# Design review: a minibinder for a Nocardia WXG100 protein

The target is a WXG100 family type VII secretion target from Nocardia.

Target sequence: MSQDGYAVDLEMLETTERRLEGFVGFARDQLLAAEKLIGSTPERWTGSAADAYRARHSDWAKQASTAIEALDQIRTRLTNARTAYQASLDANNQMFG

Starting binder sequence: SLEEVLEELEDLVESDDLGDFDPEVVRLIISFFRAMSENSEADQEIVFAGAEAFLELIKRSNQ

Backbone model:
Amino acid sequence: MSQDGYAVDLEMLETTERRLEGFVGFARDQLLAAEKLIGSTPERWTGSAADAYRARHSDWAKQASTAIEALDQIRTRLTNARTAYQASLDANNQMFG
Amino acid sequence: SLEEVLEELEDLVESDDLGDFDPEVVRLIISFFRAMSENSEADQEIVFAGAEAFLELIKRSNQ
């Protein structure tokens, strides 16, 4: 079995990992900013309009958080696979190196 | 473009070409990318790069 495909995939995997990490970090910052806007509404602002506003943003924040964590779990699986592949390559190279 | 990436992701969901990925999770992630693409304060280069990375992972899962 040729290992050349894995070498190309390794570089692509590293690039994909970096892009996902960047997005996850950025998305978390956006979620934090949105939660601060919700928290800045006065406690005395009540009634059906205030309830609808808070409920809509709470639903969005929950969905955003779930999506972000799913992406971060996917990135973690990618990191684990890349690390295991790299370790296998390094062990092989050390035997001949 | 970001719109082309999101359309391709949606096509993969409709044809069930998601490999091991859960369609409900993929739909949630797509809708979040789309919401971010419509947010004028979001850095569109970062959103685009993340969406491209996600599409690449799904395509490789189909191998």

None of these binders has been made or tested, so every structure and binding effect described here is a prediction.

## Round 1: L28A+M36L+D43A

The starting binder is modified through L28A+M36L+D43A, and its predicted affinity falls. Originally, binder L28 lies against target Q63, T66 and A67, binder M36 against target F26 and Q30, and binder D43 against target F26. The variant cannot be placed reliably on the target. Trimming side chains may cost packing, but no single substitution can be blamed.

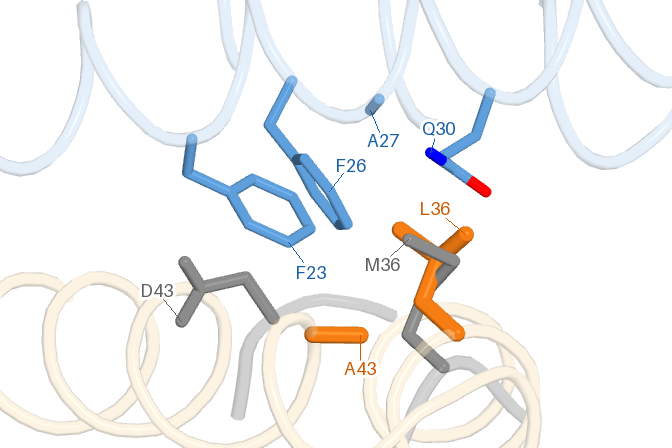
M36L and D43A, with old side chains in gray, new ones in orange and target F23, F26, A27 and Q30 in blue. These views use one predicted model apiece and draw its polar contacts as dashes; some don't hold up in repeat predictions, and the text doesn't count them.

## Round 2: M36L

The M36L variant's predicted affinity decreases relative to the current lead, still the starting design. No dependable pose emerges to show leucine's contacts. It is as hydrophobic as methionine but shorter and branched, so it may not reach as well from binder helix 2 to target F26 and Q30.

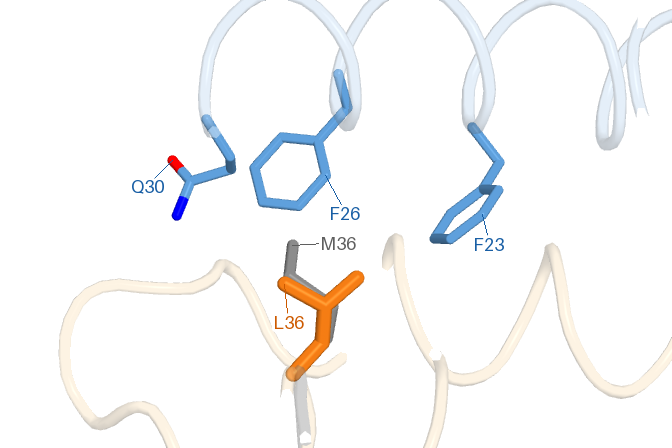
M36L beside target F23, F26 and Q30.

## Round 3: A42G+E56Q+R60Q

Computed against the current lead, A42G+E56Q+R60Q is negative for binding. In the lead's helix 3, A42 touches target F26, E56 and R60 meet target M12, and R60 forms a salt bridge with target D9. Glutamine cannot keep that charge pair, and glycine can loosen a helix, but the variant's placement is too uncertain to show whether either matters.

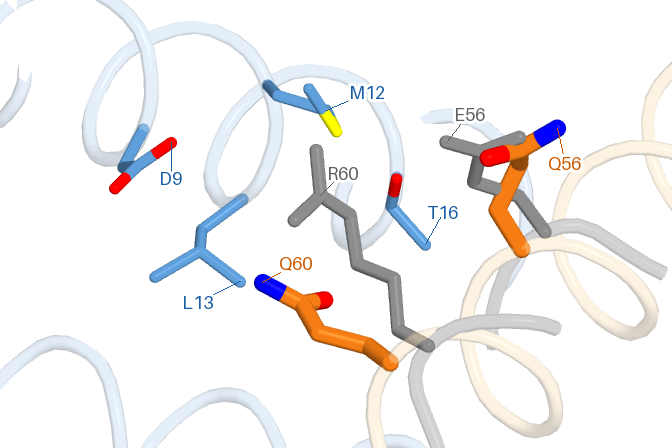
R60Q and E56Q near target D9, M12, L13 and T16.

## Round 4: F21Y+L28V+F32A

With F21Y+L28V+F32A, the binder's predicted affinity falls sharply. In the lead, loop residue F21 covers target I74, L28 rests on the target helix around T66, and F32 sits among target F23, A27, A64, A67 and I68. The variant has no convincing pose. Alanine could leave that hydrophobic pocket empty, although the other substitutions may share the cost.

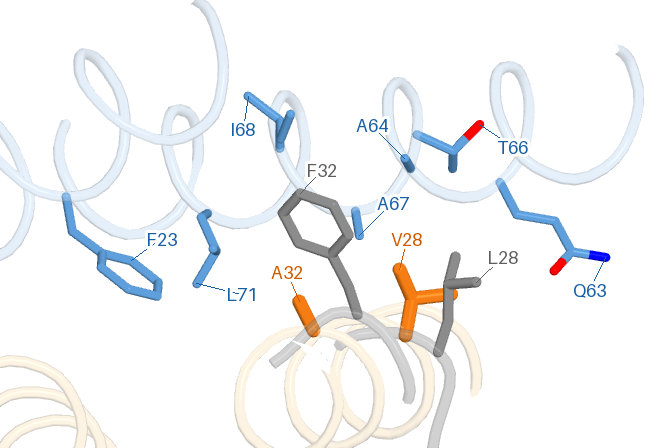
F32A and L28V among target F23, Q63, A64, T66, A67 and I68.

## Round 5: Q44R+I46Y+R60A

The Q44R+I46Y+R60A variant's modelled affinity decreases. In the lead, Q44 makes no lasting target contact, I46 leans on target F23 and F26, and R60 engages target D9 and M12. The new contacts cannot be read with confidence, so the effects of moving a charge and adding a bulky ring remain entangled.

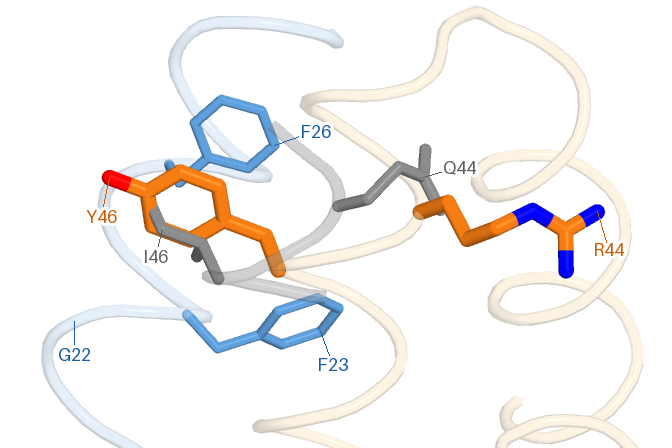
I46Y and Q44R with target G22, F23 and F26.

## Round 6: F54W

Set against the current lead, F54W is strongly negative for computed binding. Binder F54 nestles against target L71 and I74, whereas the tryptophan variant finds no reliable pose. The larger indole probably does not fit the space beside these aliphatic side chains.

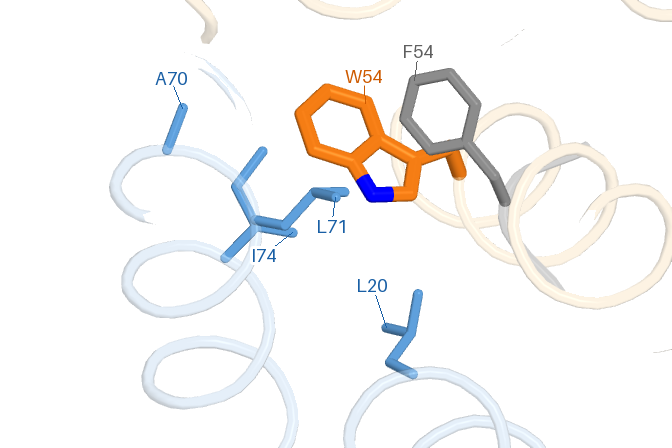
F54W near target L20, A70, L71 and I74.

## Round 7: F32L

The binder is modified through F32L, and its predicted affinity rises sharply. Leucine keeps the contacts with target F23, A64, A67 and I68 and gives up A27. Binder M36 now reaches target F23 and A27, and binder V47 gains target F26, while binder L57 loses target L20.

A medium aliphatic side chain plausibly fills this alanine-lined pocket with less crowding, letting its neighbours settle closer. F32L is carried forward as the current lead.

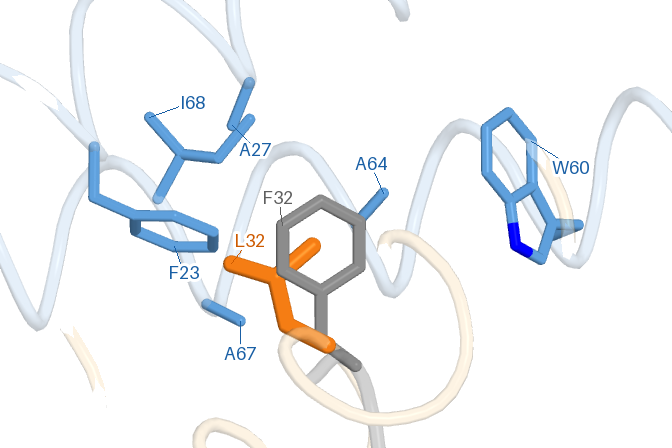
F32L among target F23, A27, W60, A64, A67 and I68.

## Round 8: A42E

The A42E variant's predicted affinity is maintained. In this background, neither alanine nor glutamate at binder position 42 holds a steady contact with the target, which likely explains why the added charge matters little. The substitution is not kept.

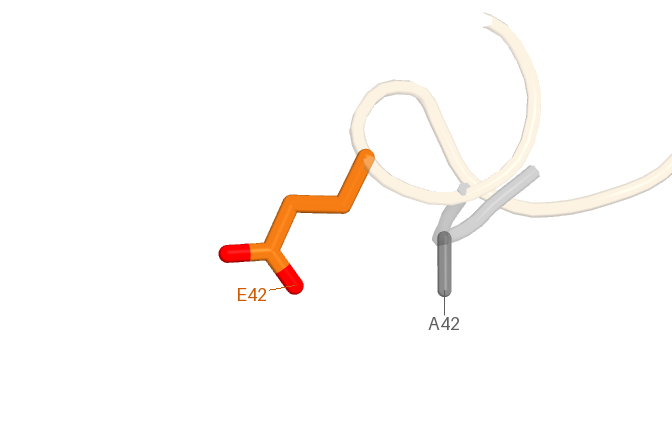
A42E, with the old binder laid onto the new pose and no target residue close enough to draw.

## Round 9: L28S+M36F+I46L

Computed against the current lead, L28S+M36F+I46L is flat for binding. Binder L28 lies on target T66 and A67, whereas serine only grazes A67. Binder F36 keeps methionine's contacts with target F23, F26, A27 and Q30 but not W60, and binder L46 adds target G22 to F23 and F26. Elsewhere, binder F33 gains target L71 and binder V47 loses target F26.

Hydrophobic cover of both target phenylalanines survives, which may explain the tolerance, though gains and losses could also cancel. The lead is unchanged.

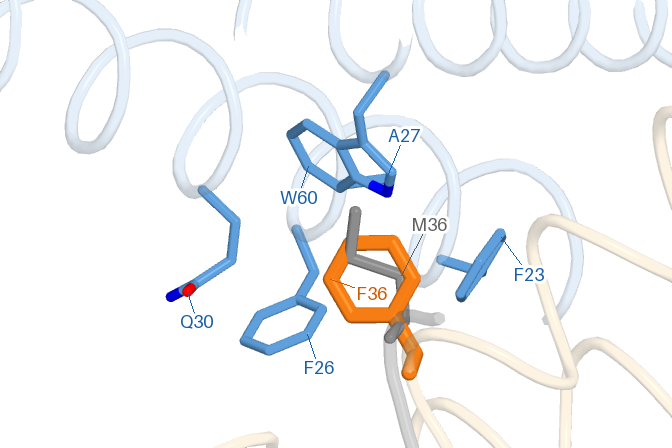
M36F against target F23, F26, A27, Q30 and W60.

## Round 10: I46Y

With I46Y alone, the binder's predicted affinity falls. Isoleucine contacts target F23 and F26, while tyrosine keeps F26, picks up G22 and loses F23. Contact with a glycine may be poor compensation for leaving a large aromatic surface, and the variant is set aside.

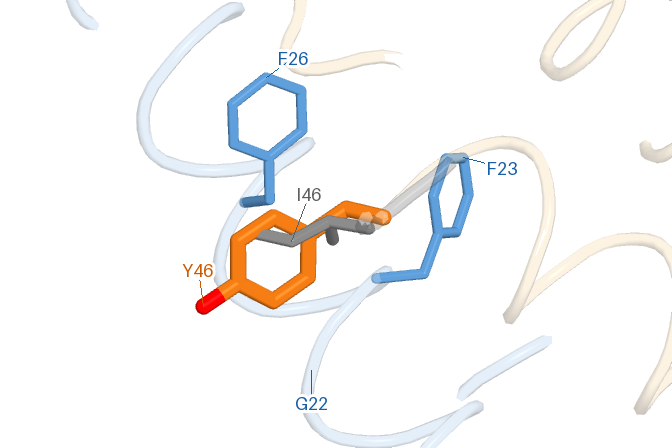
I46Y beside target G22, F23 and F26.

## Round 11: D43G+I46Y+G50A

The D43G+I46Y+G50A variant's predicted affinity increases. Binder Y46 now spans target G22, F23 and F26. Binder G50 only brushes target R19, L20 and F23, whereas alanine seats its methyl group on F23. Glycine at binder position 43 retains little of aspartate's contact with target F26. Binder F33 gains target L71, while binder V47, A53 and F54 lose target F26, L20 and L71, respectively.

Since I46Y alone is unfavourable, one or both partners must make the difference. Glycine may give the ring room, and alanine may add packing and steady the helix. All three substitutions join F32L in the current lead.

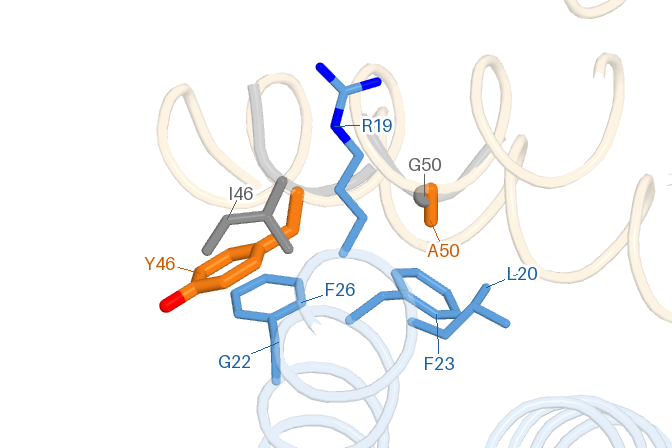
I46Y and G50A with target R19, L20, G22, F23 and F26.

## Round 12: E52V

Compared with the new lead, E52V is neutral for computed binding and is not kept. Binder E52 forms a salt bridge with target R19, which valine scarcely reaches. The charge pair seems to contribute little overall, as is common when water competes for both partners.

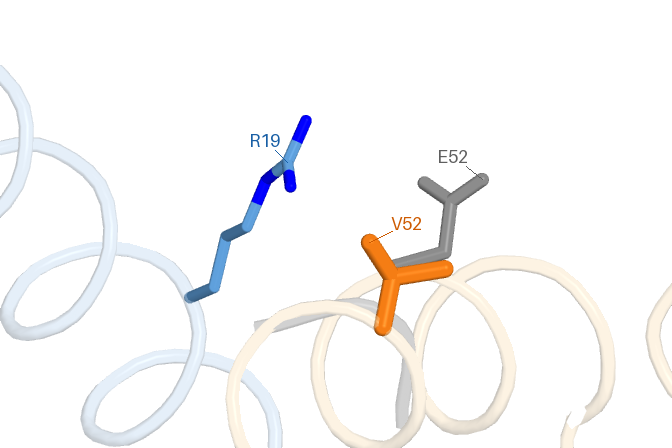
E52V beside target R19.

## Round 13: A42E

The current lead is modified through A42E, and its predicted affinity holds steady. Binder A42 now skims target F26, and the longer glutamate rests against that ring. The extra contact brings no evident benefit, perhaps because a charged side chain is a mediocre partner for a nonpolar one. Alanine stays.

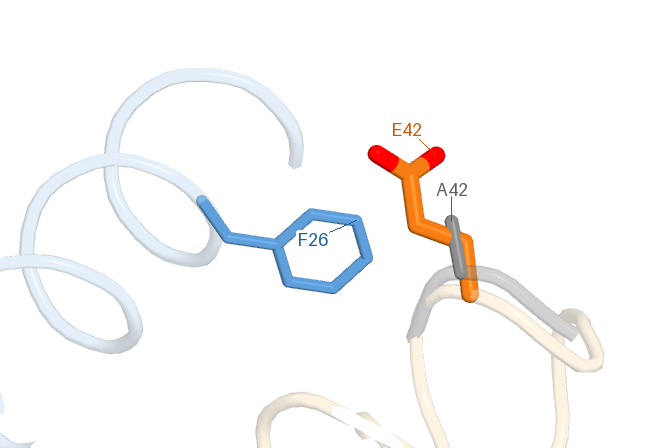
A42E beside target F26.

## Round 14: I29Y+F54A+R60T

The I29Y+F54A+R60T variant's modelled affinity decreases greatly. In the lead, I29 meets target A67 and L71, F54 meets target I74, and R60 meets target M12. The variant yields no trustworthy pose. Tyrosine may crowd one part of the hydrophobic face while alanine hollows out another, but the individual effects are not separated.

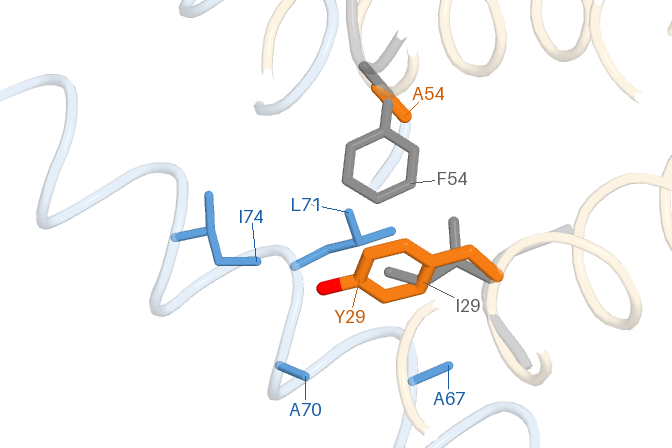
I29Y and F54A near target A67, A70, L71 and I74.

## Round 15: N39L

Computed against the current lead, N39L is flat for binding. Binder N39, in helix 2, makes only glancing contact with target Q30, and leucine lies more fully against it. Covering a polar glutamine probably offers little hydrophobic reward, and the substitution is not adopted.

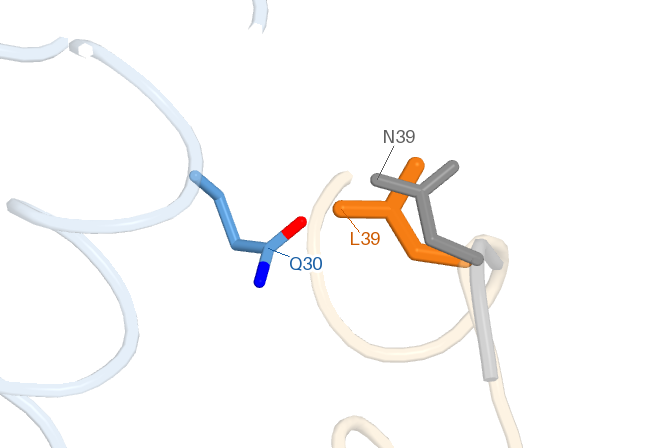
N39L beside target Q30.

## Round 16: F33N+A49L+E52D

With F33N+A49L+E52D, the binder's predicted affinity falls steeply. The lead's F33 bridges target F23 and L71, while its A49 touches target R19 and its E52 pairs with the same arginine. No reliable pose is found for the variant. Placing polar asparagine between hydrophobic residues is a likely cost, though the changes beside target R19 may contribute.

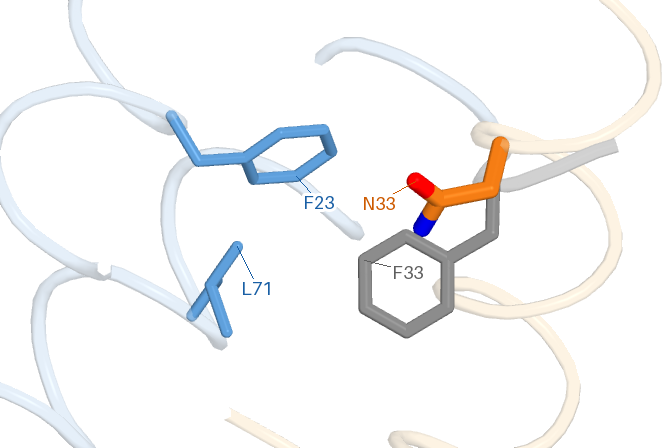
F33N with target F23 and L71.

## Round 17: E8Q+A49S+E56F

The E8Q+A49S+E56F variant's predicted affinity is maintained. Binder position 8, in helix 1, has no stable target contact in either form, and serine keeps alanine's contact with target R19. Binder F56 settles on target M12, which glutamate hardly touches. Binder A53 regains target L20 as binder M36 loses target F26. These shifts appear small or offsetting, and the lead stays as it is.

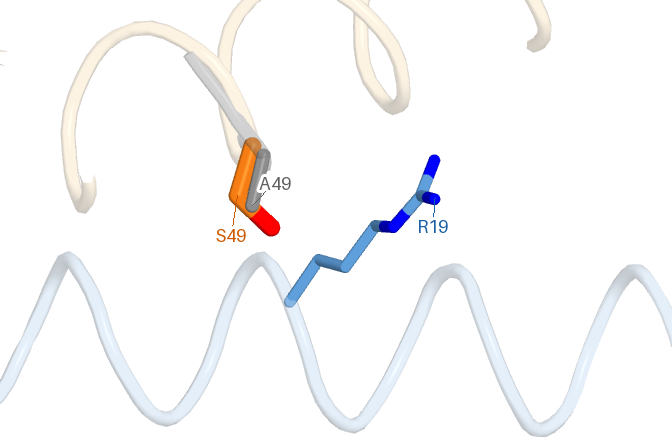
A49S beside target R19.

## Round 18: R60A

Set against the current lead, R60A is neutral for computed binding. Here binder R60 lies on target M12, without the starting design's salt bridge to target D9, and alanine has no persistent contact. The arginine therefore looks dispensable in this background, although the substitution is not carried forward.

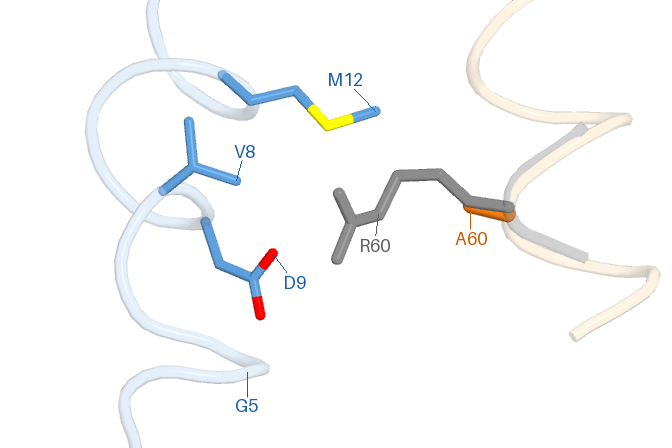
R60A near target G5, V8, D9 and M12.

## Round 19: A50W

The binder is modified through A50W, and its predicted affinity falls sharply. Binder A50 sits directly against target F23, and the tryptophan variant cannot be placed with confidence. A site that accommodates glycine or alanine probably has no room for an indole, which would push the helices apart.

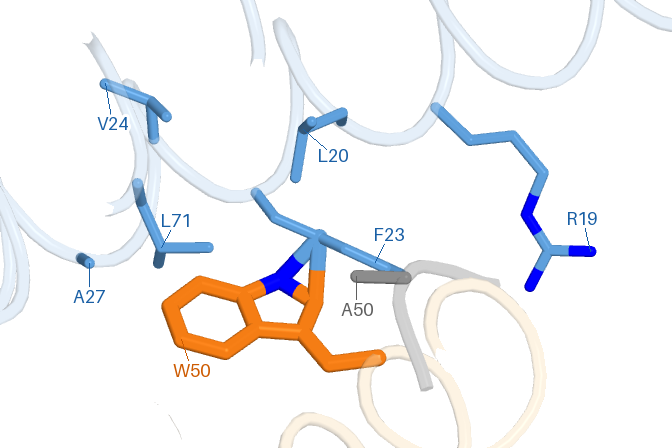
A50W among target R19, L20, F23, V24, A27 and L71.

## The final design

The best design is the lead from round 11, carrying F32L+D43G+I46Y+G50A. It is predicted to bind far better than the starting design, and its interface is modelled with confidence.

Final binder sequence: SLEEVLEELEDLVESDDLGDFDPEVVRLIISLFRAMSENSEAGQEYVFAAAEAFLELIKRSNQ

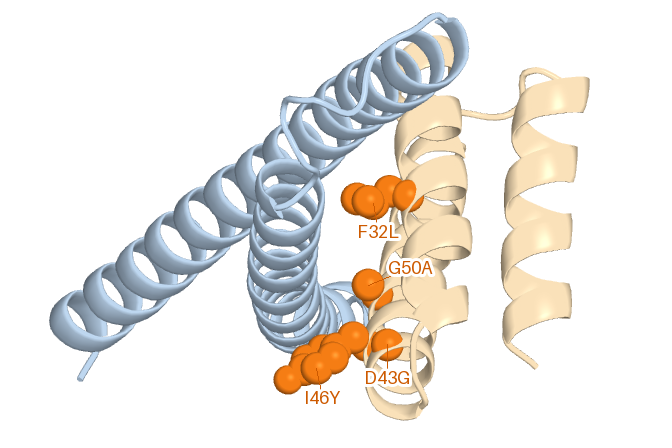
The final complex, with the target in pale blue, the binder in pale orange and the side chains that differ from the start as orange spheres.

## What this target wants from a binder

The predictions favour closely fitted hydrophobic packing from binder helices 2 and 3, centred on target F23 and extending to F26, A67, L71 and I74. The clearest preference is for leucine over phenylalanine at binder position 32, facing target F23, A64, A67 and I68. Binder position 36 seems to need reach: methionine serves, phenylalanine is tolerated in combination, and leucine fares worse in the starting background. Position 50 favours a small side chain. Tyrosine at 46 appears in an improved design only alongside G43 and A50, so these are best kept together.

Binder F21, I29, F33 and F54 cover the hydrophobic stretch around target L71 and I74 and are worth preserving, although only F54 is varied alone. Binder A53 and L57 extend the interface toward target T16 and remain unexplored. Positions 39, 42, 52, 56 and 60 look permissive in the later leads, where adding a contact or removing a salt bridge leaves predicted affinity about the same.

The predictions argue against tryptophan at binder positions 50 and 54. Less directly, because the evidence comes from combined substitutions, they also discourage alanine at 32 or 54, tyrosine at 29 and a polar side chain at 33.